# Fitting a nanobody to an acidic, partly nonpolar surface

How does a protein grip a surface where carboxylates lie beside greasy side chains? Covering nonpolar groups is generally favorable, but covering a charge takes away its water, and that cost must be repaid. This is the problem posed by a site formed from helix, strands and loop on a DUF6894 domain-containing protein from the Rhizobium/Agrobacterium group.

The target sequence: MSSFQFRFWDRDGAVATDEIYEFRDLFAAVDEAKLVLAEMVLDGIPAKSGDVMAVEVVNADGVIAAKVGLTLSVDYPSA

The starting nanobody: QVQLQESGGGLVQPGGSLRLSCAASGTIDSISPLGWYRQAPGKERELVASITSRGLKFYAESVEGRFTISRDNVKNTLYLQMNSLKPEDTAMYYCRDGRTGSWGQGTQVTVSS

Every structure and outcome here comes from computation, and none from measurement. Residues are numbered sequentially along each chain, not by an antibody scheme.

At the start, the binder's CDR2 spans the target's strands and helix, while CDR1 meets target E39 and CDR3 reaches target D43. This design is the initial running best.

## Trial 1: R54->H + K57->L + T100->S

What happens with R54->H + K57->L in CDR2 and T100->S in CDR3? Predicted affinity is far lower, and the starting design stays.

Binder R54 originally forms a salt bridge with target E32 and lies against L35, while binder K57 makes a backbone hydrogen bond to target Y21. Binder T100 has no lasting partner. The variant cannot be placed reliably. Losing two positive charges near an acidic surface may hurt, but no single substitution can be blamed.

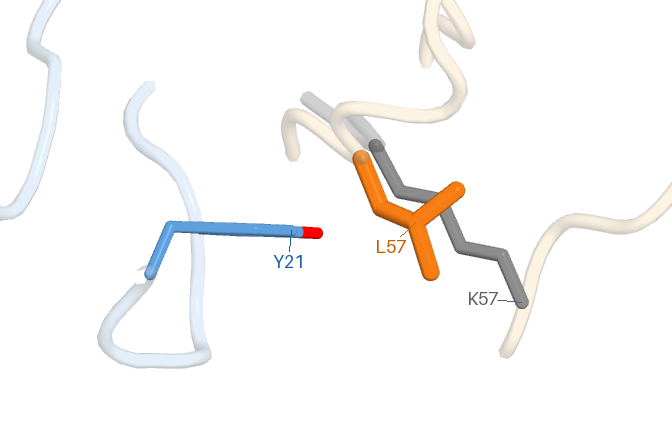
Binder K57->L beside target Y21, with the old side chain gray, the new one orange and the target residue blue. These views use one predicted model apiece and draw its polar contacts as dashes; only those that persist from model to model count as bonds in the text.

## Trial 2: F58->D + R96->N

Can smaller polar residues serve, with F58->D in CDR2 and R96->N in CDR3? The pair is predicted to destabilize the complex greatly and is dropped.

Binder F58 rests among target F6, V15, A16, T17, V36 and M40, and binder R96 pairs with target D43. No dependable pose emerges for the variant. Plausibly, a carboxylate suits that mostly nonpolar pocket poorly, and neutral asparagine cannot replace the salt bridge.

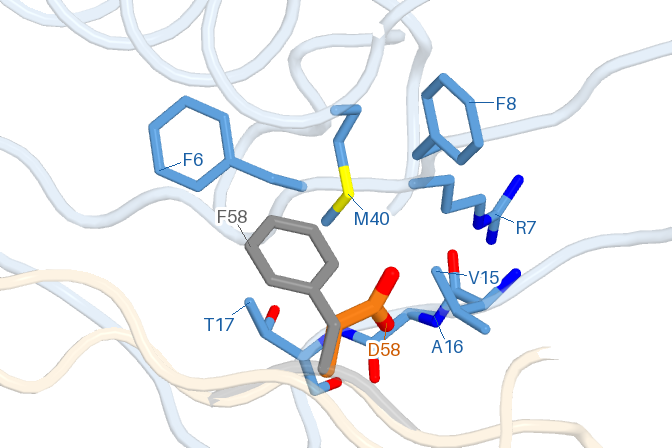
Binder F58->D, laid onto the earlier design's pose, among target F6, F8, V15, A16, T17 and M40.

## Trial 3: Y59->R

What does Y59->R do in CDR2? It comes out ahead in the prediction and becomes the running best.

Like tyrosine, arginine makes a main-chain hydrogen bond with target A16 and touches D18. It adds packing against A16 and a salt bridge to D18. That charge pairing likely explains the gain, even though binder E64 now sits near the same negative group.

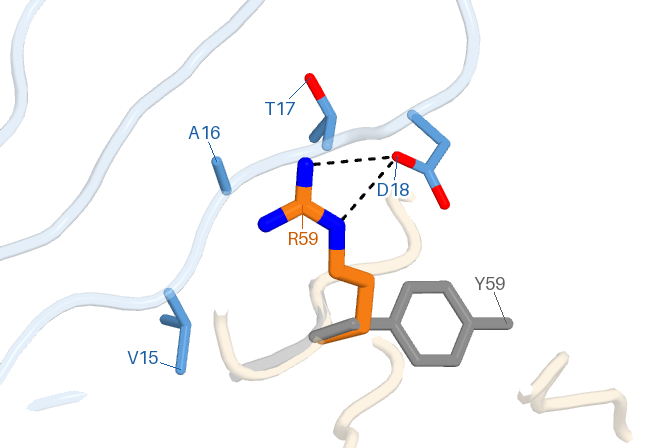
Binder Y59->R beside target V15, A16, T17 and D18.

## Trial 4: L56->I + R99->F

How about L56->I in CDR2 with R99->F in CDR3? Predicted affinity is about the same, so neither is kept.

Isoleucine retains leucine's contacts with target F6, Y21 and E32 and also reaches V36. Binder F99 leans on target L42, whereas arginine has no consistent partner. These added contacts bring no clear benefit, though opposing effects could be cancelling.

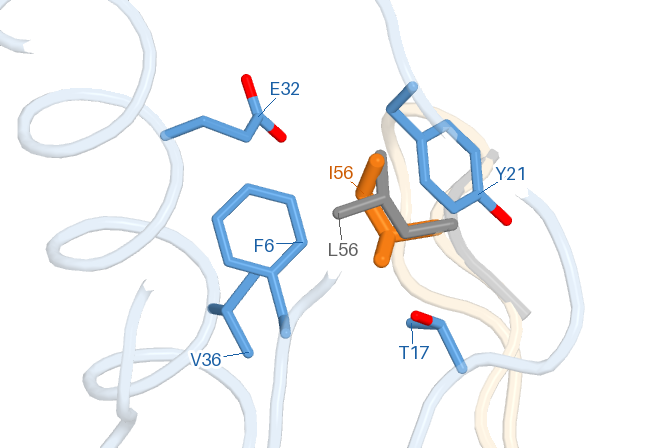
Binder L56->I among target F6, T17, Y21, E32 and V36.

## Trial 5: L56->Y

Is there room in CDR2 for the ring that L56->Y brings? The variant is expected to be a weaker binder, and leucine stays.

Tyrosine keeps the old neighbors, reaches target V36 and hydrogen-bonds to E32. However, binder K57 loses its backbone bond to target Y21, binder F58 leaves target M40, and binder R96 loses its bond to the backbone of target L42. The larger ring seems to gain its contacts by shifting the rest of the interface.

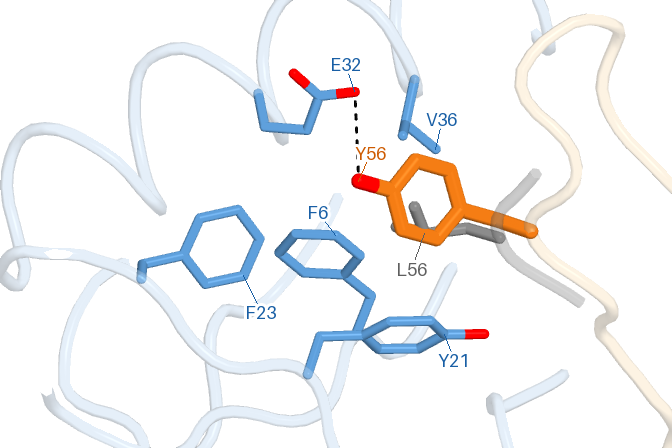
Binder L56->Y among target F6, Y21, F23, E32 and V36.

## Trial 6: P33->Q + L56->A

What if P33->Q in CDR1 accompanies L56->A in CDR2? The result is far inferior by the score and is discarded.

Before the change, binder P33 touches target E39, and binder L56 covers target F6, Y21 and E32. Afterward, the binder's placement is uncertain. Alanine may leave a gap, and losing proline may loosen CDR1, but the two effects cannot be separated.

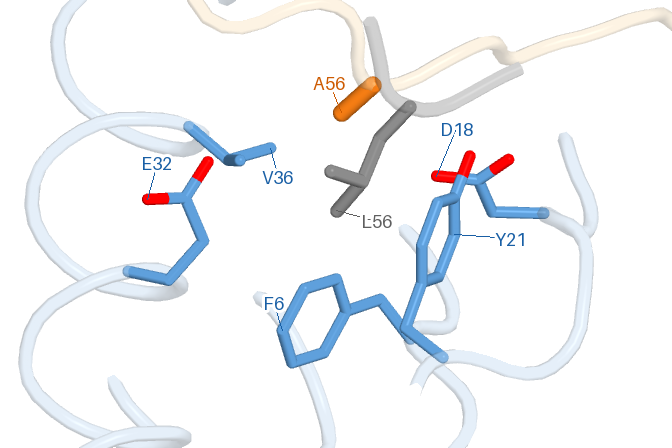
Binder L56->A near target F6, D18, Y21, E32 and V36.

## Trial 7: S53->Y + R96->W

How do two aromatics fare, S53->Y in CDR2 and R96->W in CDR3? They come out far behind in the prediction, leaving the running best unchanged.

Binder Y53 keeps the backbone hydrogen bond to target E39 but loses the one from serine's hydroxyl. Binder W96 touches target D43 and bonds to its backbone, yet cannot form arginine's salt bridge. Each carboxylate thus loses a partner, which probably accounts for the decline.

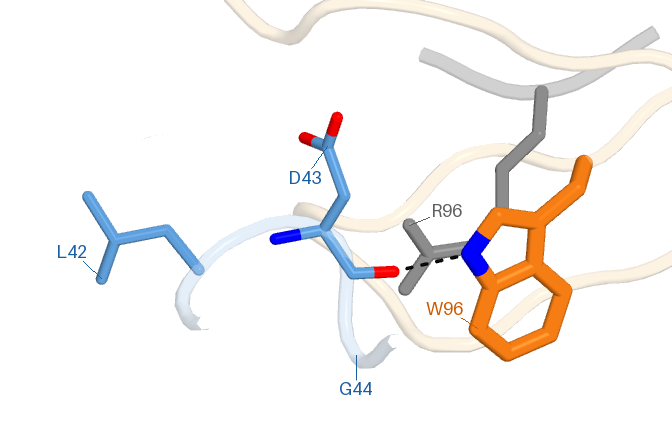
Binder R96->W beside target L42, D43 and G44.

## Trial 8: K57->W + R96->F

What follows from K57->W in CDR2 with R96->F in CDR3? A much weaker binder is expected, and both substitutions are set aside.

In the running best, binder K57 bonds through the backbone to target Y21, and binder R96 engages target L42 and D43. The variant has no trustworthy pose to compare. Exchanging positive charges for bulky rings could cost both attraction and fit.

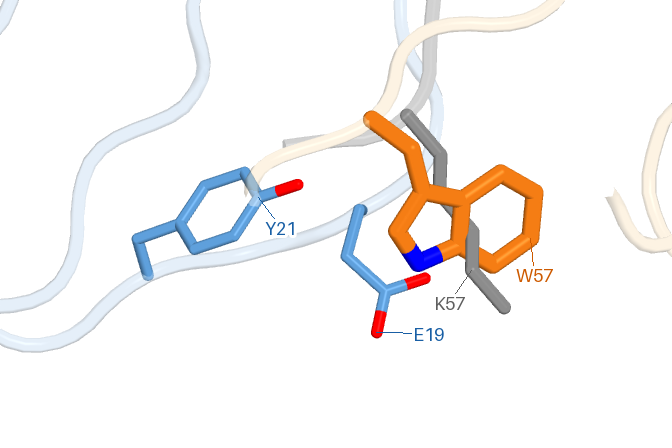
Binder K57->W beside target E19 and Y21.

## Trial 9: F58->Y

How much does the single hydroxyl of F58->Y matter in CDR2? It is predicted to destabilize the complex severely, so phenylalanine remains.

Of phenylalanine's target neighbors, tyrosine keeps only V15, and it picks up F8. Binder R59 also stops packing against target A16. The likely reason is that the pocket cannot house a hydroxyl, which needs both space and a hydrogen-bond partner.

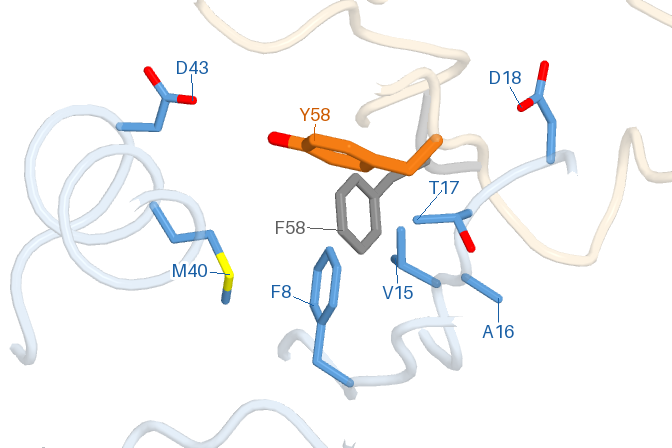
Binder F58->Y near target F8, V15, A16, T17 and M40.

## Trial 10: F58->Y + R59->Y

Does the picture change with F58->Y + R59->Y, which restores the starting residue at 59? Predicted affinity is far lower than for the running best, which stands.

No reliable arrangement is found. The variant carries the hydroxyl that is costly alone and gives up the charge that pairs with target D18, so both changes may contribute.

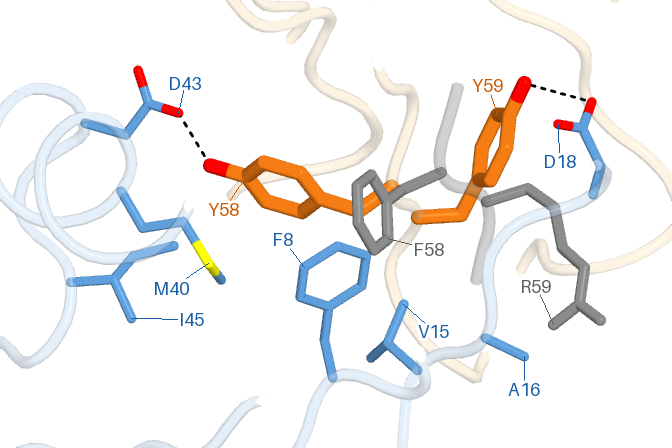
Binder F58->Y + R59->Y near target F8, V15, A16, D18 and M40.

## Trial 11: G98->S + R99->F

What do the adjacent substitutions G98->S + R99->F do in CDR3? They are predicted to stabilize the complex and join R59 in the running best.

Glycine only grazes target L42 and D43, whereas serine rests against L42 and hydrogen-bonds to D43. Binder F99, unlike arginine, also settles on L42, so each target residue gets a chemically suitable partner. Since R99->F brings no net gain in trial 4, serine may be important, but it is never tested alone.

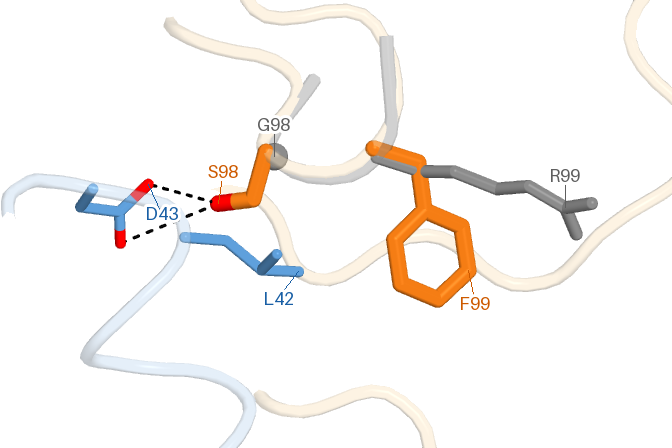
Binder G98->S + R99->F beside target L42 and D43.

## Trial 12: L34->M + R54->H + L56->I

Where does L34->M in CDR1, with R54->H + L56->I in CDR2, leave the design? It is superior by the score, and all three are carried forward.

Binder H54 replaces the salt bridge to target E32 with a hydrogen bond and still lies against E32 and L35. Binder I56 has the same neighbors as leucine, and neither residue at binder position 34 steadily touches the target. The contacts do not explain the gain, but they suggest that position 54 can do without a salt bridge.

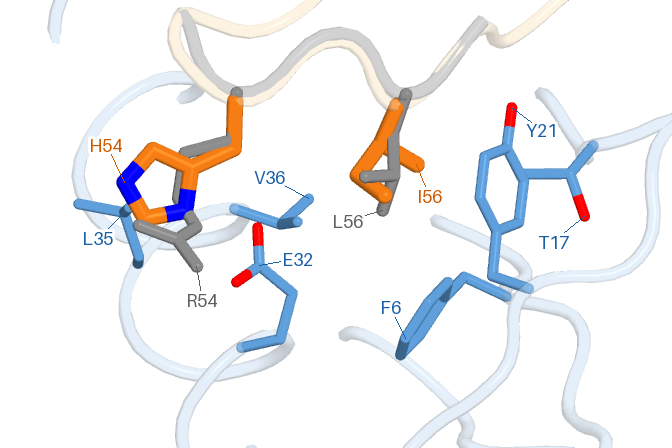
Binder R54->H + L56->I among target F6, Y21, E32, L35 and V36.

## Trial 13: H54->F

Will one ring do for another in CDR2, with H54->F? Phenylalanine comes out behind in the prediction, and histidine is retained.

The new ring covers more of the target helix, adding V36 and E39 to E32 and L35, but cannot hydrogen-bond to E32. Binder R96 also loses its packing against target D43. A polar partner for E32 appears to be worth more than broader coverage.

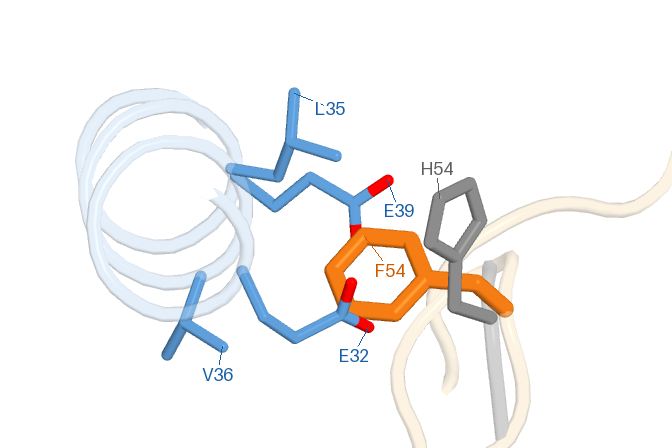
Binder H54->F beside target E32, L35, V36 and E39.

## Trial 14: I56->E

What if I56->E puts a charge into CDR2? Predicted affinity is much lower, so isoleucine stays.

Isoleucine lies against target F6, Y21 and E32, while the variant cannot be positioned with confidence. A glutamate in that spot would presumably lose water beside the aromatic rings and be repelled by E32.

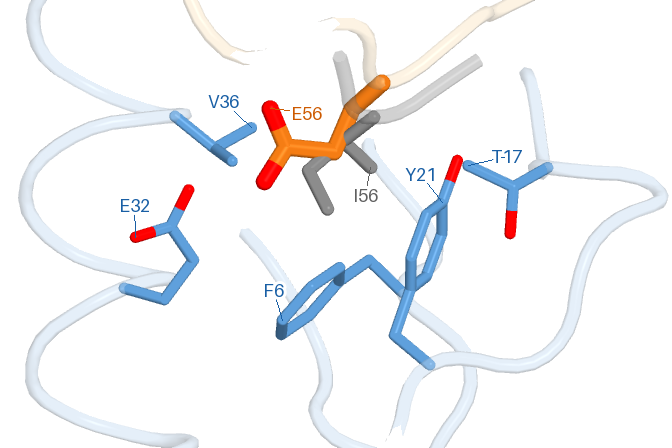
Binder I56->E among target F6, T17, Y21, E32 and V36.

## Trial 15: F58->Y

With its CDR2 neighbors now changed, how does F58->Y fare? Once more it is far inferior by the score and is not kept.

Tyrosine touches target F8, V15 and M40 but loses F6, A16, T17 and V36, and binder framework residue L47 parts from target V15. The repeat in a different background suggests that the pocket itself disfavors the hydroxyl.

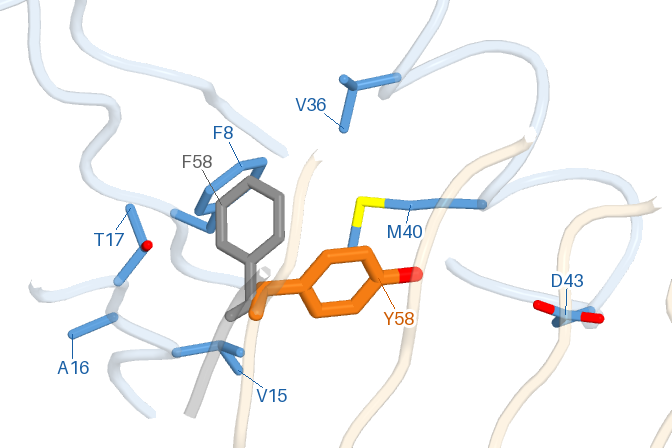
Binder F58->Y near target F8, V15, A16, T17, V36 and M40.

## Trial 16: R59->K + R96->Y + S98->N

What comes of R59->K in CDR2 with R96->Y + S98->N in CDR3? The variant is expected to be a far weaker binder, and the running best holds.

Binder K59 preserves the salt bridge to target D18, though not the packing on A16. Binder Y96 hardly reaches target D43, and binder N98 bonds to the backbone of target E39 in place of serine's bond to D43. Binder Y37 gains a hydrogen bond to D43, but this apparently cannot make up for the losses around that aspartate.

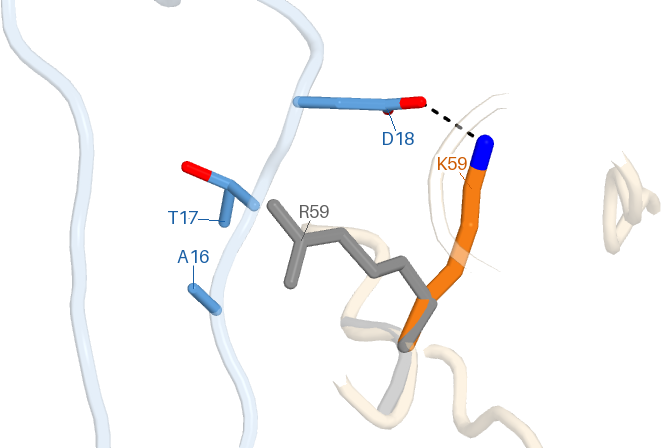
Binder R59->K beside target A16, T17 and D18.

## What this target wants from a binder

The best design overall comes from trial 12 and carries L34->M + R54->H + L56->I + Y59->R + G98->S + R99->F. Its predicted affinity is far higher than the starting design's, and its interface is modelled with confidence.

Its sequence: QVQLQESGGGLVQPGGSLRLSCAASGTIDSISPMGWYRQAPGKERELVASITSHGIKFRAESVEGRFTISRDNVKNTLYLQMNSLKPEDTAMYYCRDSFTGSWGQGTQVTVSS

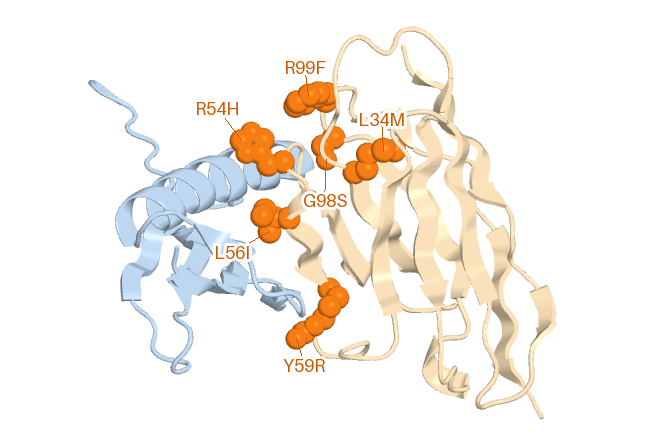
The whole final complex, with the target pale blue, the binder pale orange and side chains that differ from the start as orange spheres.

The predictions favor a nonpolar center in CDR2. Binder position 58 wants phenylalanine in the pocket around target F6, V15, V36 and M40, and binder position 56 wants leucine or isoleucine against target F6 and Y21.

Around that center, they favor polar partners for the target's carboxylates. Binder K57, R59 and R96 supply positive charges for target E19, D18 and D43, respectively. Binder S53, H54 and S98 supply hydrogen bonds for target E39, E32 and D43, while binder F99 covers target L42. Several of these preferences rest only on combined substitutions and are less certain.

The predictions argue against a hydroxyl at binder position 58, an acid at 56 or 58, and tyrosine at 56. They also disfavor rings that take a polar partner away from a carboxylate, as with phenylalanine at 54, and every variant that gives up binder R96 falls far behind.